The target is the pre-mRNA-splicing factor ISY1 homolog.

Target sequence: MPHSQERRPFLASECNELPKAEKWRRQIISEISKKVAQIQNAGLGEFKIRDLNDEINKLLREKGHWEVRIKELGGPDYRVRI

Starting nanobody, numbered sequentially along the chain: QVQLQESGGGLVQAGGSLRLSCAASGSSFGDNWMGWYRQAPGKQREFVAISYEDDPLYAGSVKGRFTISRDNAKNTVYLQMNSLEPEDTAVYYCNVNRRGQLYWGQGTQVTVSA

Predicted structure:
Amino acid sequence: MPHSQERRPFLASECNELPKAEKWRRQIISEISKKVAQIQNAGLGEFKIRDLNDEINKLLREKGHWEVRIKELGGPDYRVRI
Amino acid sequence: QVQLQESGGGLVQAGGSLRLSCAASGSSFGDNWMGWYRQAPGKQREFVAISYEDDPLYAGSVKGRFTISRDNAKNTVYLQMNSLEPEDTAVYYCNVNRRGQLYWGQGTQVTVSA
């Protein structure tokens, strides 16, 4: 019996339910948005900027994997929405 | 090259409302973060709101009072500011982050009188 609040799977391939895959994609977008908001503030040091960029890039790669999975599950193709 | 033009600032009494607009040219809105930052006299620029697609994020001090929205057909982002307080007085800057490249508008003054 699943818990009411599940942790995002490490691999997008483990998710077989489109509504959950969309939920995880939105969660990742929210995480990226927080870091983008921070990196655009004034007064950051060079190490903080590099750290945030690294984190953003990792999250963008994960978002891409979830977008592929969403398409596999019959959802929208976010990769062609530019 | 993205060019940003803000409008909608002005003078308003506390409790009032303003709607800021930011028109972008030279780029599509589909895959970028759009946001608003503000800078009060003598302070550093600070985050107000940001949006990717229809997923907004707000600074704690404005949550529940301000709403960011987008009209992709017009390449325009909006900031609806309600229940304004004197502490909201600042120059408001529109911002677009497209694939790590940052674009800033010239700013529009918002002044909230007691």
């Amino acid at each position: 019996m699943p818990h009411s609040q599940e942790r995002r799977p490490f691999l997008a391939s483990e998710c077989n339910e489109l509504p959950k895959a969309e939920k995880w994609r939105r969660q990742i977008i929210s995480e990226i948005s927080k870091k983008v908001a921070q990196i655009q503030n004034a007064g950051l040091g060079e190490f903080k900027i590099r750290d945030l960029n690294d984190e953003i890039n990792k999250l963008l790669r994960e978002k891409g994997h979830w977008e592929v999975r969403i398409k596999e599950l019959g959802g929208p193709d976010y990769r062609v929405r530019i | 090259q993205v060019q940003l033009q803000e409008s909608g600032g002005g003078l308003v009494q506390a409790g009032g409302s303003l709607r800021l607009s930011c028109a972008a040219s030279g780029s599509s809105f589909g895959d970028n973060w759009m946001g608003w930052y503000r800078q009060a006299p003598g302070k550093q620029r600070e985050f107000v709101a940001i949006s990717y697609e229809d997923d907004p994020l707000y600074a704690g001090s404005v949550k529940g009072r301000f709403t960011i929205s987008r009209d992709n057909a017009k390449n325009t982002v909006y900031l609806q500011m309600n229940s304004l307080e004197p502490e909201d007085t600042a120059v408001y800057y529109c911002n677009v982050n497209r694939r790590g490249q940052l674009y800033w508008g010239q700013g529009t003054q918002v002044t909230v009188s007691a």

Every structure and outcome here is a computed prediction, with no experimental check behind it.

The first mutant is Tyr52→Trp + Asp55→Pro, both in the nanobody's CDR2, where the old side chains rest against the target's Ile29. Computed binding goes down sharply from the starting design. No reliable pose emerges, so any reason is a guess: tryptophan may be too large, or proline may distort the loop.

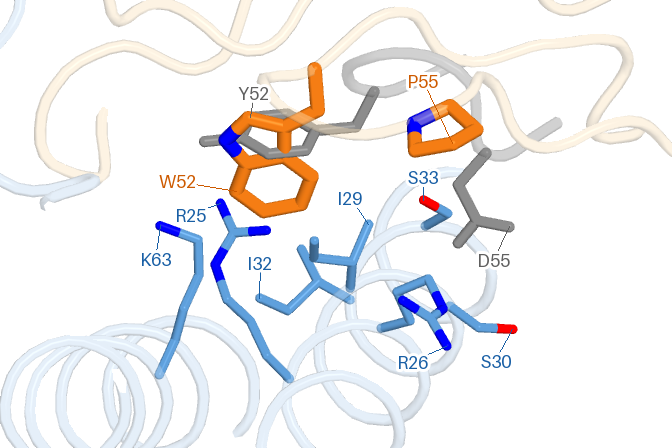
Tyr52→Trp + Asp55→Pro near the target's Ile29, with old side chains gray, new ones orange and target residues blue. Here and below, any dashes link polar atoms that lie close in one sampled model; some don't hold up in repeat predictions, and the text doesn't count them.

Ser28→Asp + Trp33→Tyr changes CDR1. Ser28 has no steady contact, while Trp33 lies across the target's Ile32, Ser33 and Val36 and hydrogen-bonds to that serine. This mutant scores far below the start and cannot be placed with confidence. The tryptophan is the likelier culprit, since tyrosine would cover less of the helix, though the edits are not tested separately.

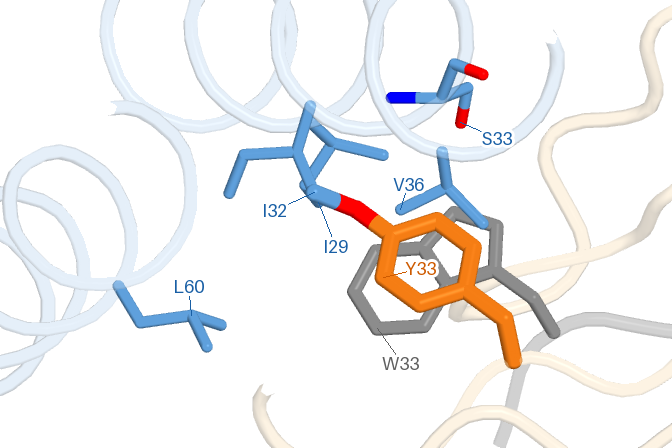
Trp33→Tyr beside the target's Ile32, Ser33 and Val36.

Tyr52→Gly + Leu57→Phe replaces the tyrosine on the target's Ile29 and a CDR2 leucine that leans on the target's Ser33 and Lys34. The pair is predicted to weaken binding greatly, and the pose is uncertain. Glycine leaves no side chain to cover the isoleucine, and a rigid ring may fit poorly in the leucine's place.

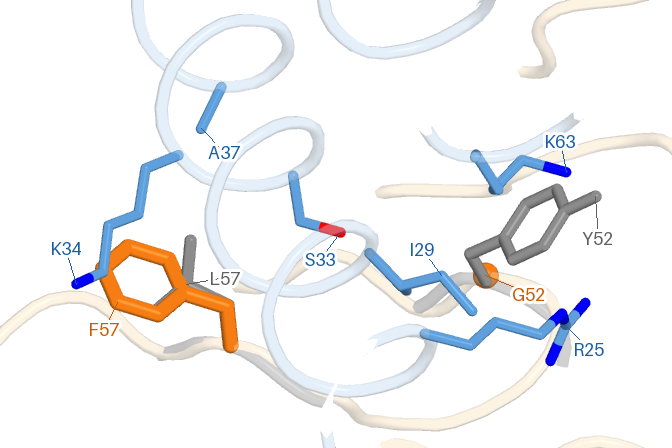
Tyr52→Gly + Leu57→Phe, superimposed on the starting design, near the target's Ile29, Ser33 and Lys34.

Next is Ile50→Trp + Asp55→Phe. In the start, these CDR2 residues touch the target's Val36 and Ile29, respectively. Computed binding falls a long way, with no dependable pose to inspect. Large aromatic rings may simply need more room than this face of the helix offers.

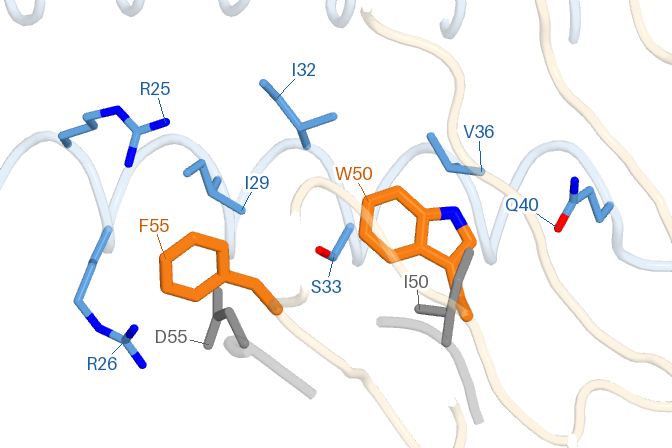
Ile50→Trp + Asp55→Phe near the target's Ile29 and Val36.

Tyr52→Met + Asn95→Leu swaps the tyrosine on the target's Ile29 and a CDR3 asparagine that hydrogen-bonds to the target's Gln40. The mutant is predicted to bind much more weakly than the start. It docks differently, with Met52 against the target's Ile32 and Leu60, and Leu95 just grazing the target's Ile39. Leucine's side chain cannot hydrogen-bond, which may help unseat the original pose.

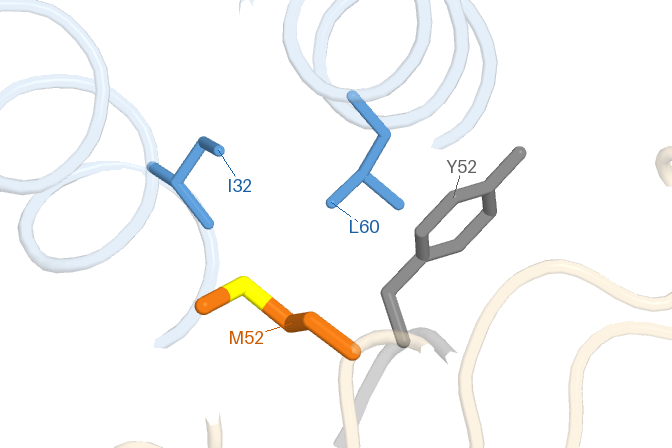
Tyr52→Met, with the designs superimposed, beside the target's Ile32 and Leu60.

Ile50→Phe + Leu57→Trp puts rings in place of the isoleucine on the target's Val36 and the leucine on the target's Ser33 and Lys34. It scores far below the start. Its placement is unreliable, but crowding would fit this result and the earlier aromatic edits at both positions.

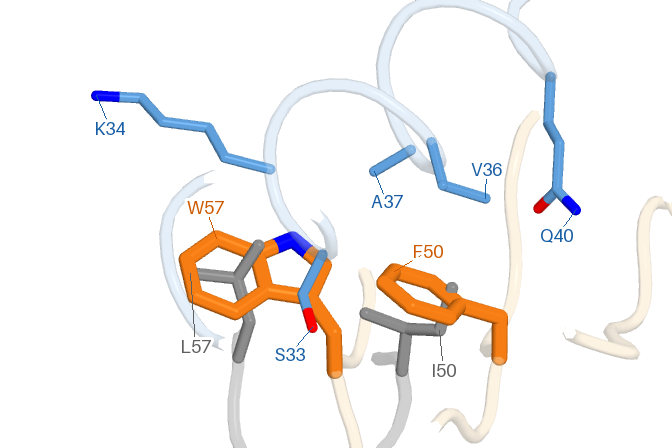
Ile50→Phe + Leu57→Trp along the target's Ser33, Lys34 and Val36.

In Ser28→Ile + Asp55→Asn, the serine has no regular partner and the aspartate sits against the target's Ile29. Computed binding is essentially unchanged, so the start remains the current lead. Ile28 finds no partner either, and Asn55 keeps the aspartate's contact. The negative charge at 55 therefore looks dispensable.

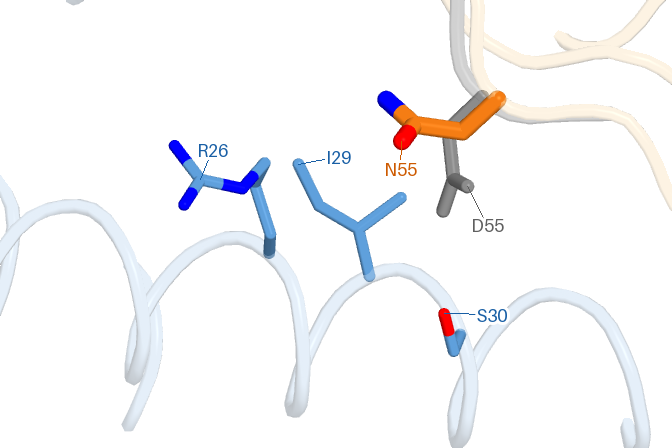
Asp55→Asn near the target's Arg26, Ile29 and Ser30.

Gly30→Ser + Asp55→Ile alters a CDR1 glycine that brushes the target's Arg81 and Ile82, along with that same aspartate on the target's Ile29. This is predicted to strengthen binding, and it becomes the current lead. Ile55 touches the target's Arg26 as well as Ile29, while the binder's Ser30 only skims the target's Arg81 and Ile50 loosens from the target's Val36. Isoleucine plausibly suits its nonpolar neighbor and the arginine's carbon stem, although the serine could contribute too.

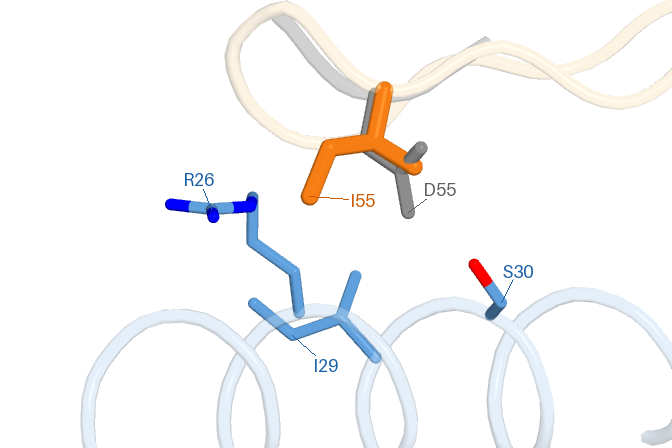
Asp55→Ile near the target's Arg26, Ile29 and Ser30.

On that background comes Asp31→Asn + Ile50→Met. Asp31, in CDR1, forms a salt bridge with the target's Arg81, and Ile50 makes only glancing contact with the target's Ser33, Val36 and Gln40. The mutant scores level with the current lead and is not carried forward. Met50 settles against the target's Ser33, Val36 and Ala37. Asn31 hydrogen-bonds to the backbone of the target's Arg81, but the binder's Tyr52 and Glu53 lose their bonds to that arginine, so gains and losses may cancel.

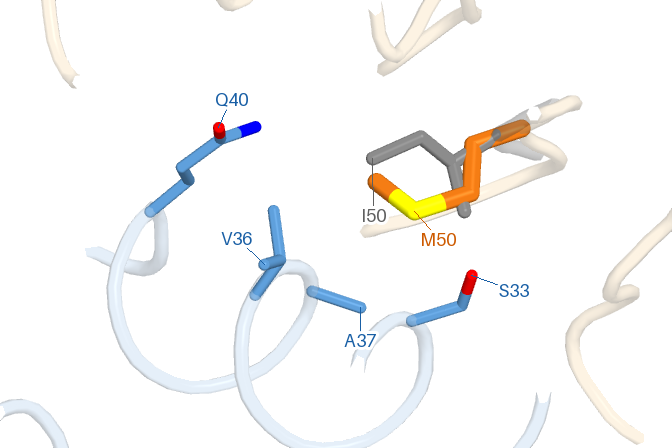
Ile50→Met facing the target's Ser33, Val36, Ala37 and Gln40.

Asp31→Gly + Tyr52→His replaces the aspartate paired with the target's Arg81 and a tyrosine that, in the current lead, touches the target's Ile29 and Lys63 and hydrogen-bonds to the target's Lys63 and Arg81. Computed binding drops steeply, and no trustworthy pose is found. Glycine cannot make the salt bridge, and histidine probably lacks the tyrosine's reach.

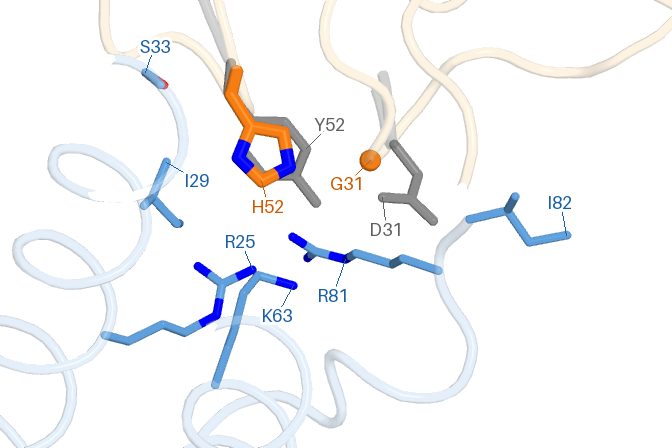
Asp31→Gly + Tyr52→His near the target's Ile29, Lys63 and Arg81.

Asp31→Glu + Ile55→Arg lengthens the acid paired with the target's Arg81 and changes the isoleucine lying on the target's Arg26 and Ile29. The prediction is for much weaker binding than the current lead. Glu31 keeps the salt bridge, but Arg55 leaves the target's Ile29 and brings its positive charge close to the target's Arg26. Repulsion is a likely cause. Other contacts shift too, including the loss of the hydrogen bond from the binder's Tyr52 to the target's Arg81.

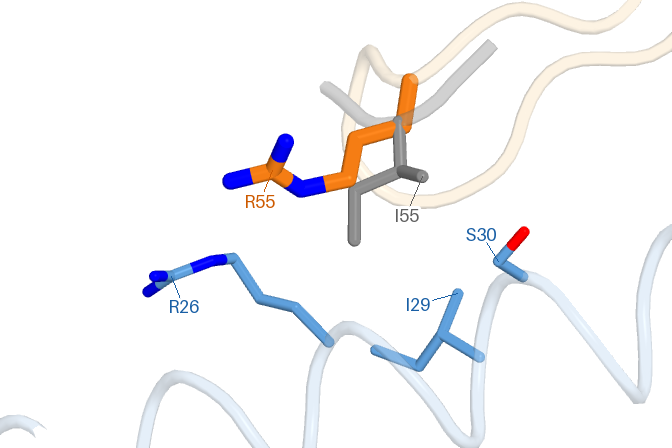
Ile55→Arg near the target's Arg26, Ile29 and Ser30.

With Ser28→Asp + Tyr52→Gly, the serine being replaced only brushes the target's Ile82, whereas the tyrosine engages the target's Ile29, Lys63 and Arg81. The mutant lands far below the current lead in score and has no convincing pose. Losing the tyrosine's whole side chain seems the simplest explanation, though Asp28 has also appeared in a low-scoring mutant before.

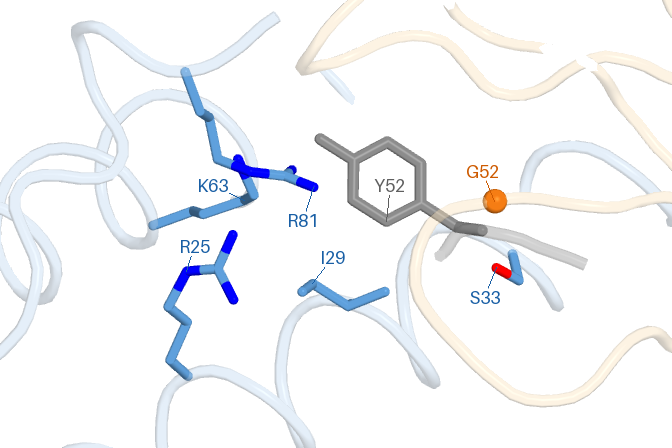
Tyr52→Gly near the target's Ile29, Lys63 and Arg81.

Phe29→Leu + Glu53→Trp takes a CDR1 ring that rests on the target's Ile82 and a CDR2 glutamate that forms salt bridges with the target's Arg25 and Arg81. Together the edits are predicted to weaken binding severely. Leu29 has no steady contact, and Trp53 lies against the target's Arg81 and Ile82 with no charge to offer. The binder's Asp31 and Tyr52 also lose their bonds to that arginine. Added contact with the target's Val36 apparently cannot replace this polar network.

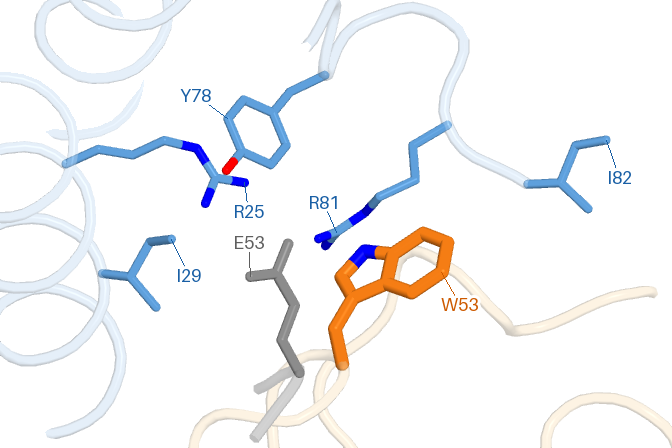
Glu53→Trp near the target's Arg25, Arg81 and Ile82.

Phe29→Val + Tyr52→His shrinks the ring on the target's Ile82 and the tyrosine that spans the target's Ile29, Lys63 and Arg81. Computed binding goes down relative to the current lead. Val29 loses steady contact, His52 keeps only the target's Ile29, and the binder's Glu53 lets go of the target's Arg81. Both new side chains look too short to reach the old partners.

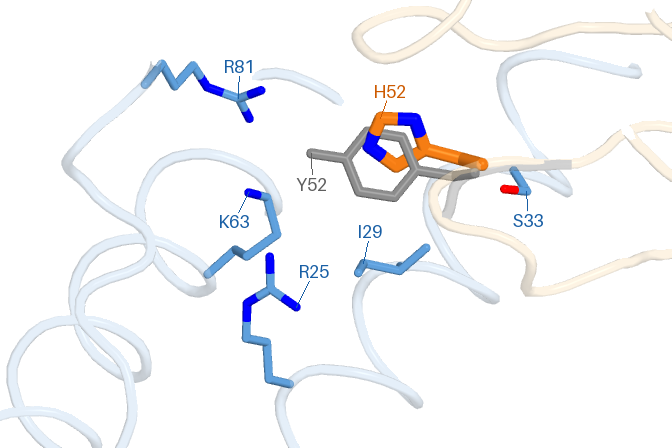
Tyr52→His near the target's Ile29, Lys63 and Arg81.

Ser28→Ile + Ile50→Met changes two lightly engaged residues, the serine by the target's Ile82 and the isoleucine by the target's Ser33, Val36 and Gln40. This mutant is predicted to bind more tightly and takes over as the current lead. Ile28 makes no steady contact, while Met50 again fits against the target's Ser33, Val36 and Ala37. A long, flexible side chain probably fills space that isoleucine leaves open, and this time the Arg81 bonds of the binder's Tyr52 and Glu53 survive. An indirect effect of Ile28 remains possible.

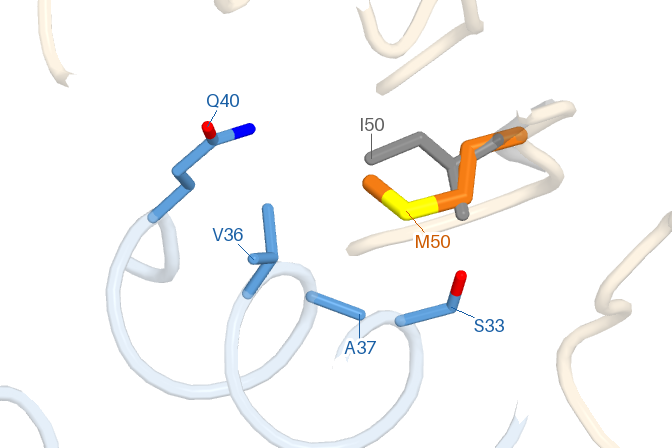
Ile50→Met against the target's Ser33, Val36 and Ala37.

Phe29→Met + Met50→Val replaces the ring on the target's Ile82 and the methionine on the target's Ser33, Val36 and Ala37. It scores below the current lead. Met29 still reaches the target's Ile82, and the binder's Tyr52 regains a hydrogen bond to the target's Lys63, but Val50 only grazes the target's Ser33. The lost packing at 50 is the likelier reason.

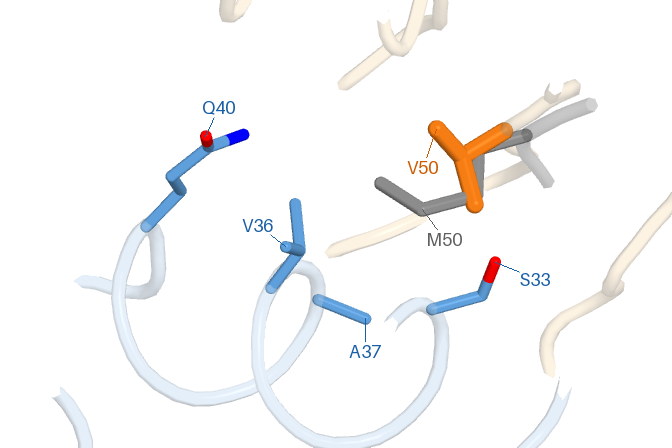
Met50→Val facing the target's Ser33, Val36 and Ala37.

In the current lead, Asp31 only skims the target's Arg81, while Tyr52 hydrogen-bonds to it and touches the target's Ile29 and Lys63. Changing them with Asp31→Gln + Tyr52→Met sends computed binding far down. Gln31 makes faint contact with the target's Tyr78, Arg81 and Ile82, Met52 retains just the target's Ile29, and the binder's Glu53 loses its salt bridge to the target's Arg81. The tyrosine's hydroxyl may help hold that arginine in place.

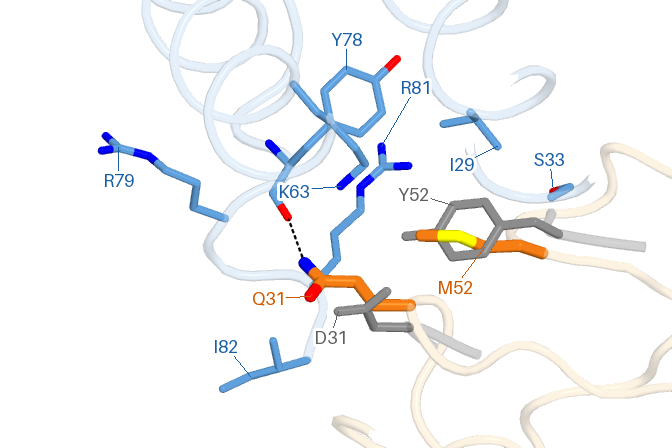
Asp31→Gln + Tyr52→Met near the target's Ile29, Lys63, Arg81 and Ile82.

Tyr52→Trp + Leu57→Asp changes the same tyrosine and the leucine on the target's Ser33 and Lys34. The mutant is predicted to bind more weakly than the current lead. In a different pose, Trp52 meets the target's Arg26 and Ile29, while Asp57 hydrogen-bonds to the target's Ser30 and forms a salt bridge with the target's Lys34. These new bonds seemingly do not repay the loss of the original arrangement.

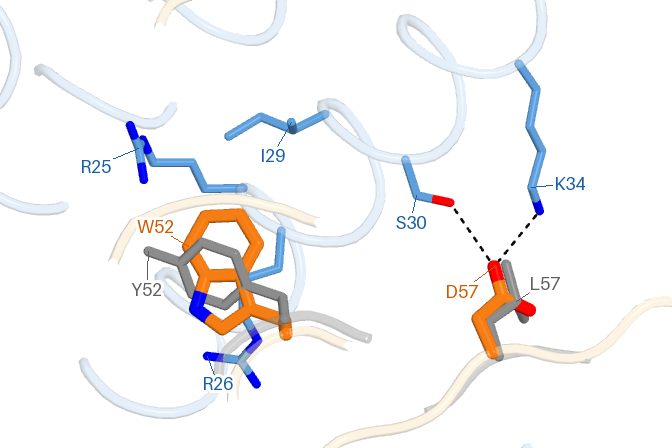
Tyr52→Trp + Leu57→Asp, with the designs superimposed, near the target's Arg26, Ile29, Ser30 and Lys34.

The best design overall carries Ser28→Ile + Gly30→Ser + Ile50→Met + Asp55→Ile. It scores above the start, and its interface is predicted with confidence.

Final sequence: QVQLQESGGGLVQAGGSLRLSCAASGSIFSDNWMGWYRQAPGKQREFVAMSYEDIPLYAGSVKGRFTISRDNAKNTVYLQMNSLEPEDTAVYYCNVNRRGQLYWGQGTQVTVSA

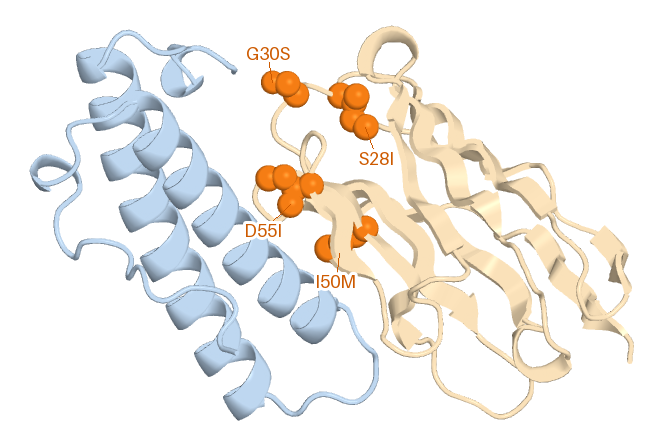
The whole final complex, with the target pale blue, the binder pale orange and the side chains that differ from the start as orange spheres.

Since every mutant pairs two edits, lessons about single positions are inferences. Along the target's helix from Ile29 to Ala37, the predictions favor close nonpolar packing of the right size: the binder's Trp33, a flexible methionine at 50, isoleucine at 55 and leucine at 57.

Around the target's Arg25, Arg26 and Arg81, they favor acidic and hydrogen-bonding partners. The binder's Glu53 pairs with the target's Arg25 and Arg81, and its Asp54 with the target's Arg26. Tyrosine looks best at 52, where it covers the target's Ile29 and also reaches the target's Lys63 and Arg81; every mutant that replaces it scores lower. Position 29 of the binder seems to need a side chain long enough to meet the target's Ile82, whose backbone hydrogen-bonds to the binder's Arg98.

At the other end of the helix, the target's Gln40 takes hydrogen bonds from the binder's Tyr37, Arg45, Asn95 and Asn97, with Gln44, Phe47 and Leu102 packing nearby. That region is mostly untested, so it is sensible to keep it. The predictions argue against aromatic rings at binder positions 50, 55 and 57, a short side chain at 50, proline or a positive charge at 55, and giving up the acid at 53.